# Paired mutations in a nanobody against an oxidized purine nucleoside triphosphate hydrolase

The nanobody covered a surface made mostly of loops on a gammaproteobacterial oxidized purine nucleoside triphosphate hydrolase. The patch included the target's N-terminus and mixed charged side chains with hydrophobic ones. All structures and binding outcomes described here were computed rather than measured.

Target sequence: MKPSHLKVRDIDWEGWQPDLTTTLMFVRRQREVLLIRKKTGLGKGKINGPGGKLEAQETPAECAVRETQEELNIVPINPVPRAELFFHAIDFPKILAFVFVADAFEGFPKESAEAMPLWTPMDALPFDQMWADDEFWLPQVLTDQSLKGWFSFVGDRLIDHEVIEGSVSF

Starting nanobody: EVQLVESGGGLVQPGGSLRLSCVGSGRFSEALIFGWYRQAPGQEPEFLARISKSGDTEYADSVKGRFTISRDLAKSTVYLQMDYLKPEDTAVYYCNAFNVEDDETAWGQGTQVTVSS

Predicted structure:
């Protein structure tokens, strides 16, 4: 794939509309965060947070909780919105992702057909097994910072990015 | 599972036009993004155009103004109208579709376009 010059400043974000709206949920316990290894779908084999696509009539928070329950058999408690991420791609749908953090949950994490749970030290995140953008926003989110991020991809290769810290609401 | 079949390729003289068709089957109606790509011998594949299910289009700079992507969802078909063809447009042309339910991209097998006098 020949990457056209996909600098985030050259993309028309004012007219930009996502093809998919998704969520991510990061449940923390002490110094660990609950990640997953994806067993199916987009990003199979990579490490990510639990999440998925918004359904009709669903708020982002409801989606994030539902997807975590489906994938890991836990119910996050009092999720807090932390990041709004905009993913531009040519060979892939344009994705808007809403990121939540929770410090409490009910239930016991279980492996599912879609995901294997991984309690991961927050100071030893396995970025080499994650999507290339995660290193530019996940540490801030895990230390209770809020942000917006803009990313451009070709395939699974990050071309450019920009992250701006600031409050979010969704 | 989306199956895609391209057609409409062939030999055309410089300055001529071709209309490529990409006919889908299976879960075509669930696809969110359709695209056209080409690959010349010894080169990496090149993105040309994409169209979303809602009708939004994007084009590579190399073909903007000469190529037009469109679709007819009722006929499960995506089109690439190629005008003012040049010898540099000689390649195998591929369509693809991203299926939301499977999180997978389906590719056609390709159709040859040759621009030569």
């Amino acid at each position: 794939m020949k990457p056209s010059h996909l600098k985030v400043r050259d993309i028309d974000w004012e007219g930009w509309q996502p093809d998919l709206t998704t969520t991510l949920m990061f449940v923390r316990r002490q110094r660990e965060v609950l990640l997953i290894r994806k067993k199916t779908g987009l990003g199979k084999g990579k490490i990510n947070g639990p999440g998925g696509k918004l359904e009709a009539q669903e708020t982002p928070a409801e989606c994030a909780v539902r997807e975590t329950q489906e994938e890991l058999n836990i119910v996050p408690i009092n999720p807090v919105p932390r990041a709004e991420l905009f993913f531009h791609a040519i060979d892939f749908p344009k994705i808007l992702a809403f990121v939540f953090v929770a410090d409490a949950f009910e239930g016991f994490p279980k492996e599912s057909a879609e995901a294997m749970p991984l309690w991961t030290p927050m100071d030893a995140l396995p970025f080499d097994q994650m999507w290339a953008d995660d290193e530019f926003w996940l540490p801030q989110v895990l230390t209770d910072q809020s942000l917006k991020g803009w990313f451009s991809f070709v395939g699974d290769r990050l071309i450019d990015h920009e992250v701006i810290e600031g409050s979010v609401s969704f | 599972e989306v199956q895609l079949v391209e057609s409409g390729g062939g030999l055309v003289q410089p300055g001529g036009s071709l209309r490529l068709s990409c006919v889908g089957s299976g879960r075509f109606s669930e696809a969110l993004i359709f695209g056209w790509y080409r690959q010349a011998p010894g080169q990496e594949p090149e993105f040309l155009a994409r169209i979303s299910k809602s009708g939004d289009t994007e084009y590579a700079d190399s073909v903007k103004g000469r190529f037009t992507i469109s679709r007819d969802l009722a006929k499960s078909t995506v089109y690439l109208q190629m005008d003012y063809l040049k010898p540099e447009d000689t390649a195998v042309y591929y369509c693809n579709a991203f299926n939301v339910e499977d999180d997978e991209t389906a590719w056609g097998q390709g159709t040859q376009v040759t621009v030569s006098s």

Numbering runs sequentially along each chain and follows no antibody scheme. Residues belong to the nanobody unless marked as the target's. Each mutant was built on and compared with the template, the best design up to that point.

## 1. I33->L + D103->I

I33 in CDR1 packed against target D19 and P93, and D103 in CDR3 lay against target G41 and L42. The pair was a heavy loser for predicted binding. The mutant could not be placed reliably on the target, so no new contacts could be assigned. Replacing a carboxylate with a hydrocarbon was the larger chemical change and the likelier cause.

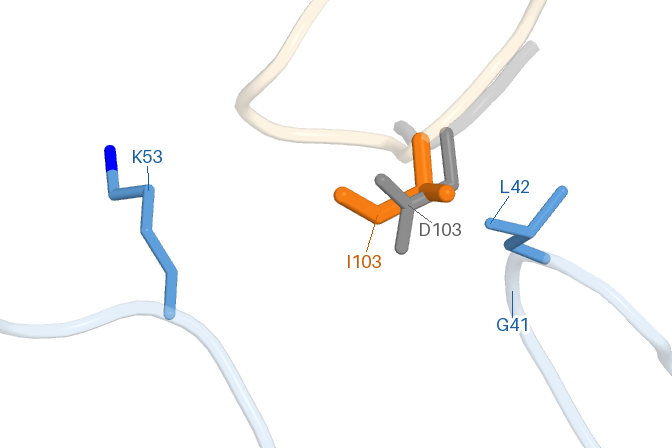
D103->I near target G41, L42 and K53, with the old side chain gray, the new one orange and target residues blue. Dashes in these pictures mark polar contacts in a single prediction; the text goes by what most predictions agree on, which may be fewer bonds.

## 2. I33->Y + F98->E

I33 touched target D19 and P93, while F98 in CDR3 rested on target F92 and P93. Carrying these mutations, the nanobody was predicted to attach far less firmly. No dependable binding mode emerged. Glutamate may have brought charge into a nonpolar contact, and tyrosine may have been too bulky at position 33.

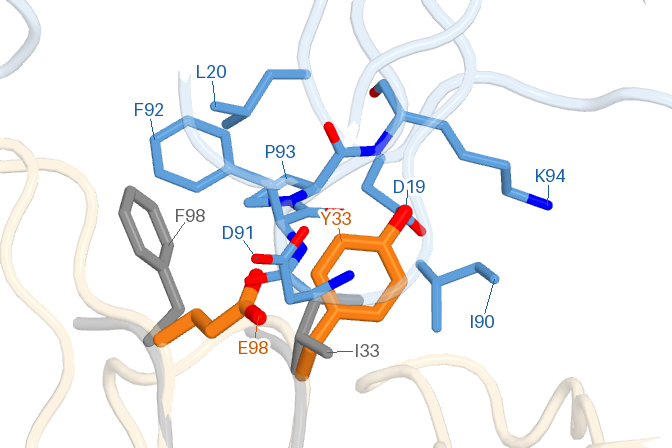
I33->Y + F98->E laid onto the template's pose, near target D19, F92 and P93.

## 3. L32->H + R50->S

L32 in CDR1 packed against target D19, L20 and P93. R50 in CDR2 formed a salt bridge with target D19 and hydrogen bonds to the backbone of target A89, I90 and F92. Predicted affinity turned out much lower, and the binding geometry was uncertain. Serine is too short and lacks the charge to reproduce that network, although the more polar histidine may also have contributed.

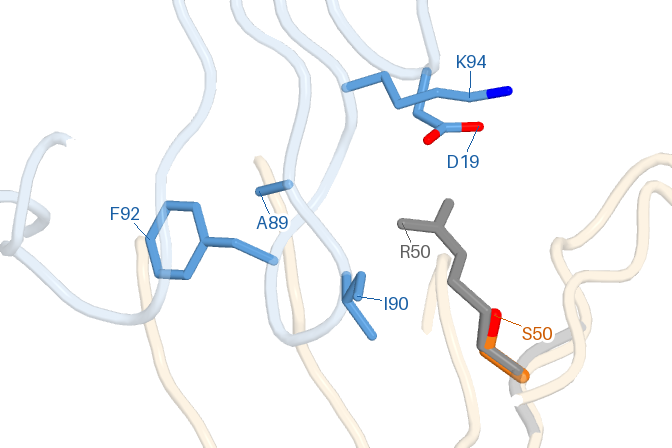
R50->S laid onto the template's pose, near target D19, A89, I90 and F92.

## 4. L32->Y + R50->K

These mutations replaced the same leucine beside target L20 and P93 and the same arginine linking target D19 to the A89–F92 backbone. The mutant was a major loser for modelled binding and had no reliable orientation. Lysine keeps the charge but lacks arginine's broad, hydrogen-bonding guanidinium group. Charge alone may therefore have been insufficient, though the larger Y32 could also have interfered.

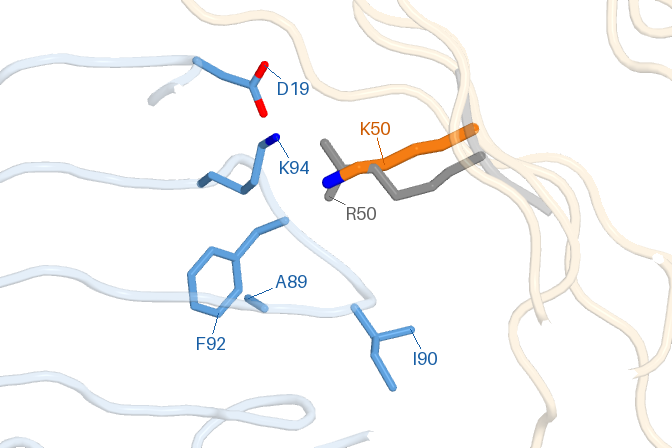
R50->K near target D19, A89, I90 and F92.

## 5. I33->T + F98->L

I33 and F98 both packed against target P93, with I33 also touching target D19 and F98 touching target F92. With both replaced, the nanobody was expected to hold far less firmly. The model settled on no clear arrangement. Two smaller side chains plausibly left the target proline poorly covered.

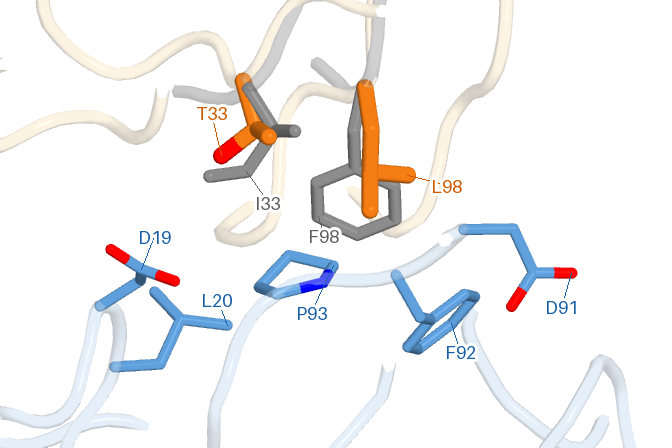
F98->L + I33->T laid onto the template's pose, near target D19, F92 and P93.

## 6. I33->L + E58->D

I33 lay against target D19 and P93, and E58 in CDR2 formed a salt bridge with target K94. Computed affinity turned out higher, and this mutant became the template. L33 packed against target F92, and the shorter D58 kept the salt bridge. R50 gained packing on target K94, while D103 lost contact with target G41. Both mutations preserved chemical character and may have refined the fit. The acceptance of leucine here pointed to D103->I as the problem in mutant 1.

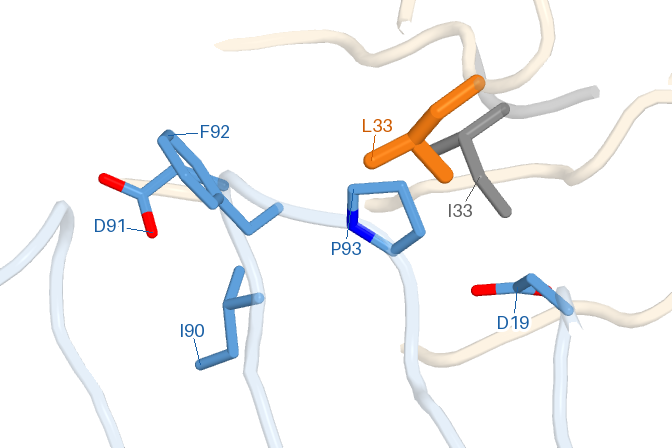
I33->L near target D19, F92 and P93.

## 7. S52->N + F98->Y

S52 in CDR2 hydrogen-bonded to target D19, and F98 in this template touched target L42, F92 and P93. The pair was a winner for predicted binding and was carried forward. N52 kept the hydrogen bond, whereas Y98 packed only against target P93. Nearby, D56 lost both an unfavorable approach to target D19 and a salt bridge with target K94. Relief of repulsion may have helped, but the contacts did not clearly explain the gain.

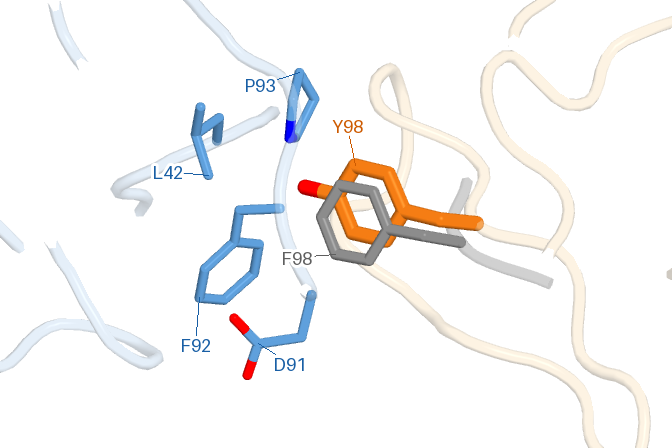
F98->Y near target L42, F92 and P93.

## 8. D56->Q + V100->L

D56 in CDR2 only grazed target Q17, and V100 in CDR3 brushed target L20, G41 and L42. Carrying both mutations, the nanobody was predicted to attach more firmly, and it became the template. Q56 hydrogen-bonded to and packed against target Q17, while L100 packed against target L20. Each longer side chain apparently turned a marginal contact into a steady one, although their contributions were not separated.

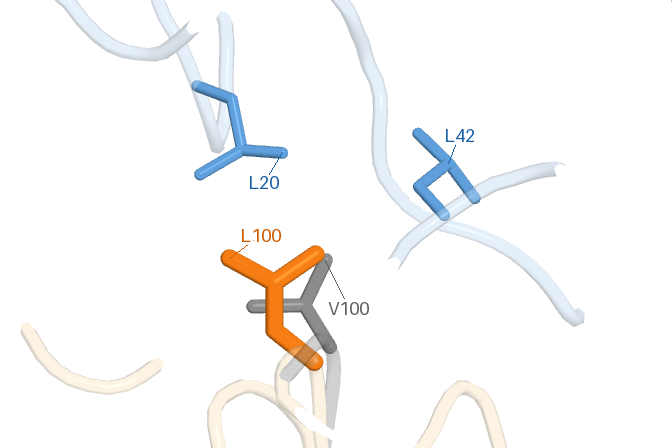
V100->L near target L20 and L42.

## 9. E101->D + D103->Y

E101 in CDR3 made a backbone-to-backbone hydrogen bond with target G41. D103 now packed against target G41 and L42 and hydrogen-bonded to the backbone of target G43. Predicted affinity turned out much lower. D101 traded its backbone bond for a salt bridge with target K53, and Y103 kept the packing but lost the bond to target G43. Framework Y37 gained a hydrogen bond to the target I90 backbone as R50 lost one. The glycine-rich target loop may have needed aspartate's compact hydrogen-bond acceptor.

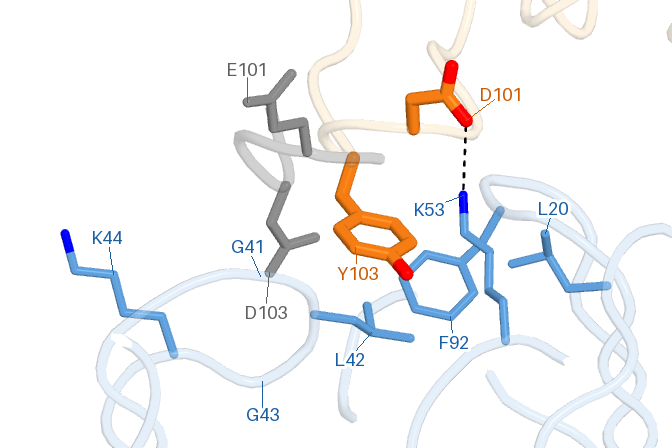
D103->Y + E101->D near target G41, L42, G43 and K53.

## 10. S29->T + D103->Y

S29 in CDR1 had no persistent contact, while D103 held the target G41–G43 loop. This pair was a heavy loser for computed binding. T29 also stayed clear of the target, and Y103 touched only target G41. L33 lost its packing on target D19 and F92, and Q56 its packing on target Q17. The tyrosine was the likelier cause, perhaps by shifting the nanobody.

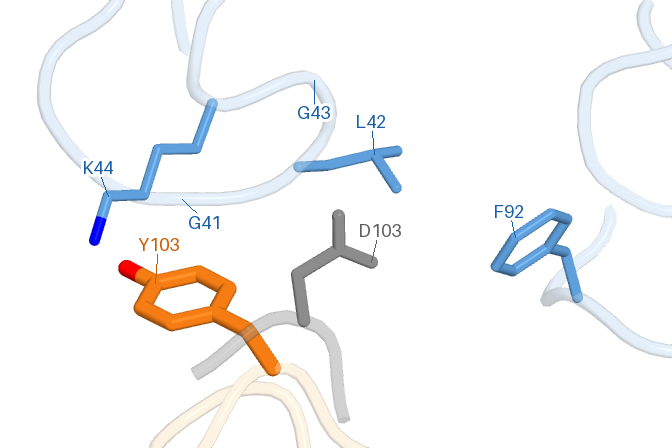
D103->Y near target G41, L42 and G43.

## 11. S54->A + D103->Y

S54 in CDR2 made no lasting contact, whereas D103 bonded to the target G43 backbone. The mutant was predicted to attach far less firmly. A54 remained out of contact. Y103 packed against target G41 and L42 and hydrogen-bonded to target K53 instead of G43. The E101 bond to target G41 and L33 packing on target D19 disappeared. Similar losses with three different partner mutations strongly implicated D103->Y.

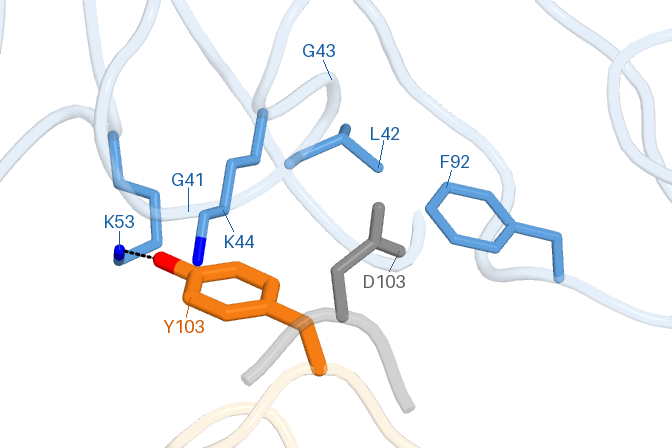
D103->Y near target G41, L42, G43 and K53.

## 12. K53->G + E101->D

The nanobody's own K53, in CDR2, had no steady contact, and E101 bonded to target G41 through its backbone. Modelled affinity turned out essentially unchanged, and the template was retained. G53 formed no steady contact either, and D101 kept the backbone bond, which does not directly involve the side chain. This further suggested that D103->Y drove the loss in mutant 9.

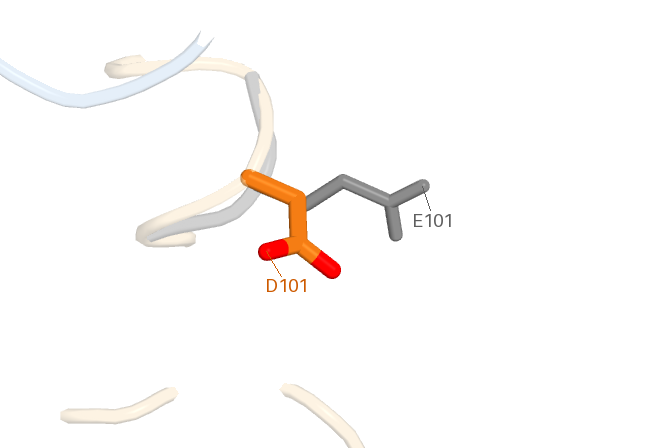
E101->D, with no target residue close enough to be drawn.

## 13. L33->Y + E101->K

L33 packed against target D19, F92 and P93, and E101 made its backbone bond to target G41. The pair was a loser for predicted binding. Y33 packed against target F92 and P93 and hydrogen-bonded to the target F92 backbone, while K101 only skimmed target G41. L32 gained contact with target D19 and Y37 a hydrogen bond to target D91, but R50 lost its bonds to the target A89, I90 and F92 backbone. The bulky ring may have displaced R50, and the charge reversal near target K53 may have added to the cost.

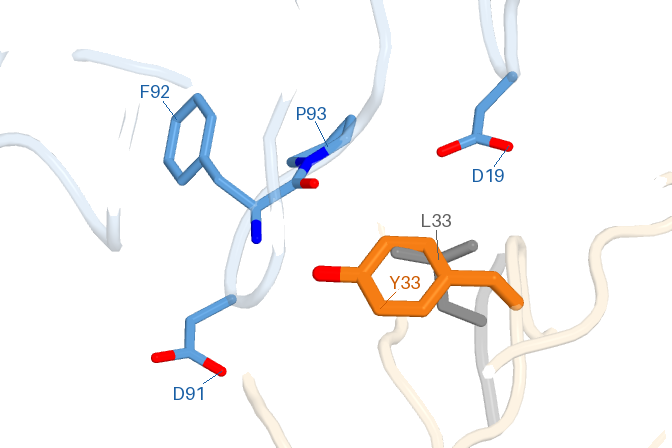
L33->Y near target D19, F92 and P93.

## 14. L32->S + D103->G

L32 packed against target L20 and P93, and D103 engaged target G41, L42 and G43. With both shortened, the nanobody was expected to attach far less firmly. S32 lost steady contact, and G103 only grazed target L42. E101 exchanged its bond to target G41 for a salt bridge with target K53, Y37 bonded to the target I90 backbone, and L33 left target D19. The new polar contacts apparently could not compensate for the two lost side chains.

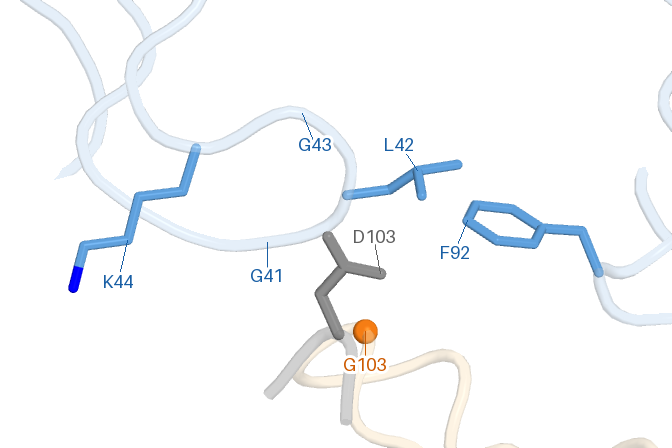
D103->G near target G41, L42 and G43.

## 15. L33->K + D103->Y

L33 sat against target D19, F92 and P93, and D103 against the target G41–G43 loop. Predicted affinity turned out much lower, with no trustworthy binding geometry. Lysine probably suited the largely nonpolar pocket poorly, despite the nearby target D19, and compounded the recurring cost of Y103.

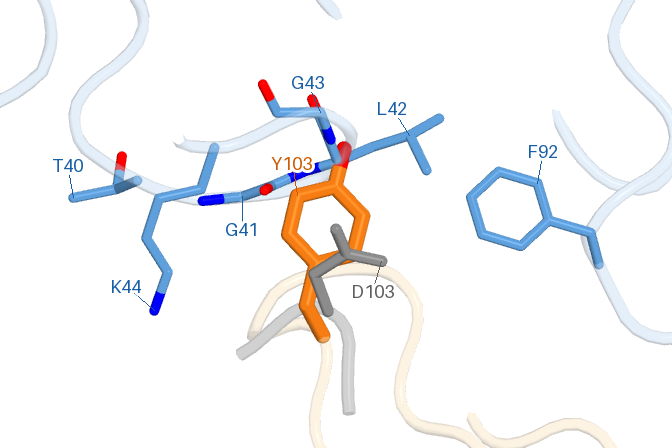
D103->Y laid onto the template's pose, near target G41, L42 and G43.

## Final design and target preferences

Mutant 8 was the best design overall, carrying I33->L + S52->N + D56->Q + E58->D + F98->Y + V100->L. It was predicted to bind far better than the starting nanobody, through a confidently modelled interface.

Final nanobody: EVQLVESGGGLVQPGGSLRLSCVGSGRFSEALLFGWYRQAPGQEPEFLARINKSGQTDYADSVKGRFTISRDLAKSTVYLQMDYLKPEDTAVYYCNAYNLEDDETAWGQGTQVTVSS

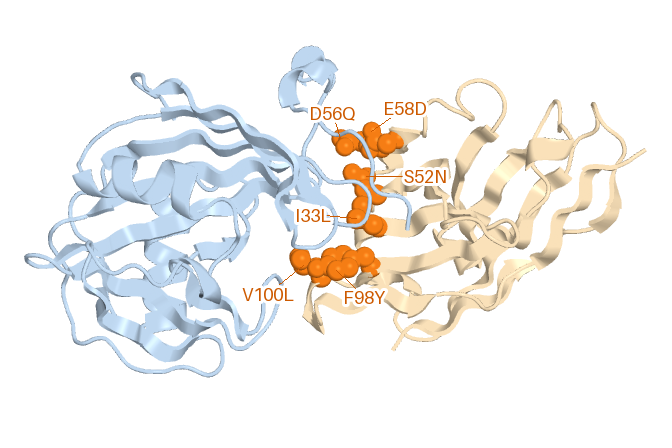
The whole final complex, with the target pale blue, the nanobody pale orange and side chains that differ from the start as orange spheres.

The predictions favored hydrophobic cover for target L20, F92 and P93, supplied by leucines at 32, 33 and 100 and an aromatic ring at 98. They favored arginine at 50, linking target D19 to the A89–F92 backbone, and aspartate at 103 against the target G41–G43 loop. Around these, the preferred design used neutral amides at 52 and 56 for target D19 and Q17, and an acid at 58 for target K94. Position 101 accepted either acid, and unchanged framework residues Y37 and F47 packed against target M1 and I90.

Because mutations came in pairs, these individual preferences remain inferences. The predictions argued against replacing L32, R50 or D103, against tyrosine, threonine or lysine at 33, and against glutamate or leucine at 98. Modest changes that kept or extended existing contacts fared best, while new polar bonds did not make up for lost ones to the target backbone.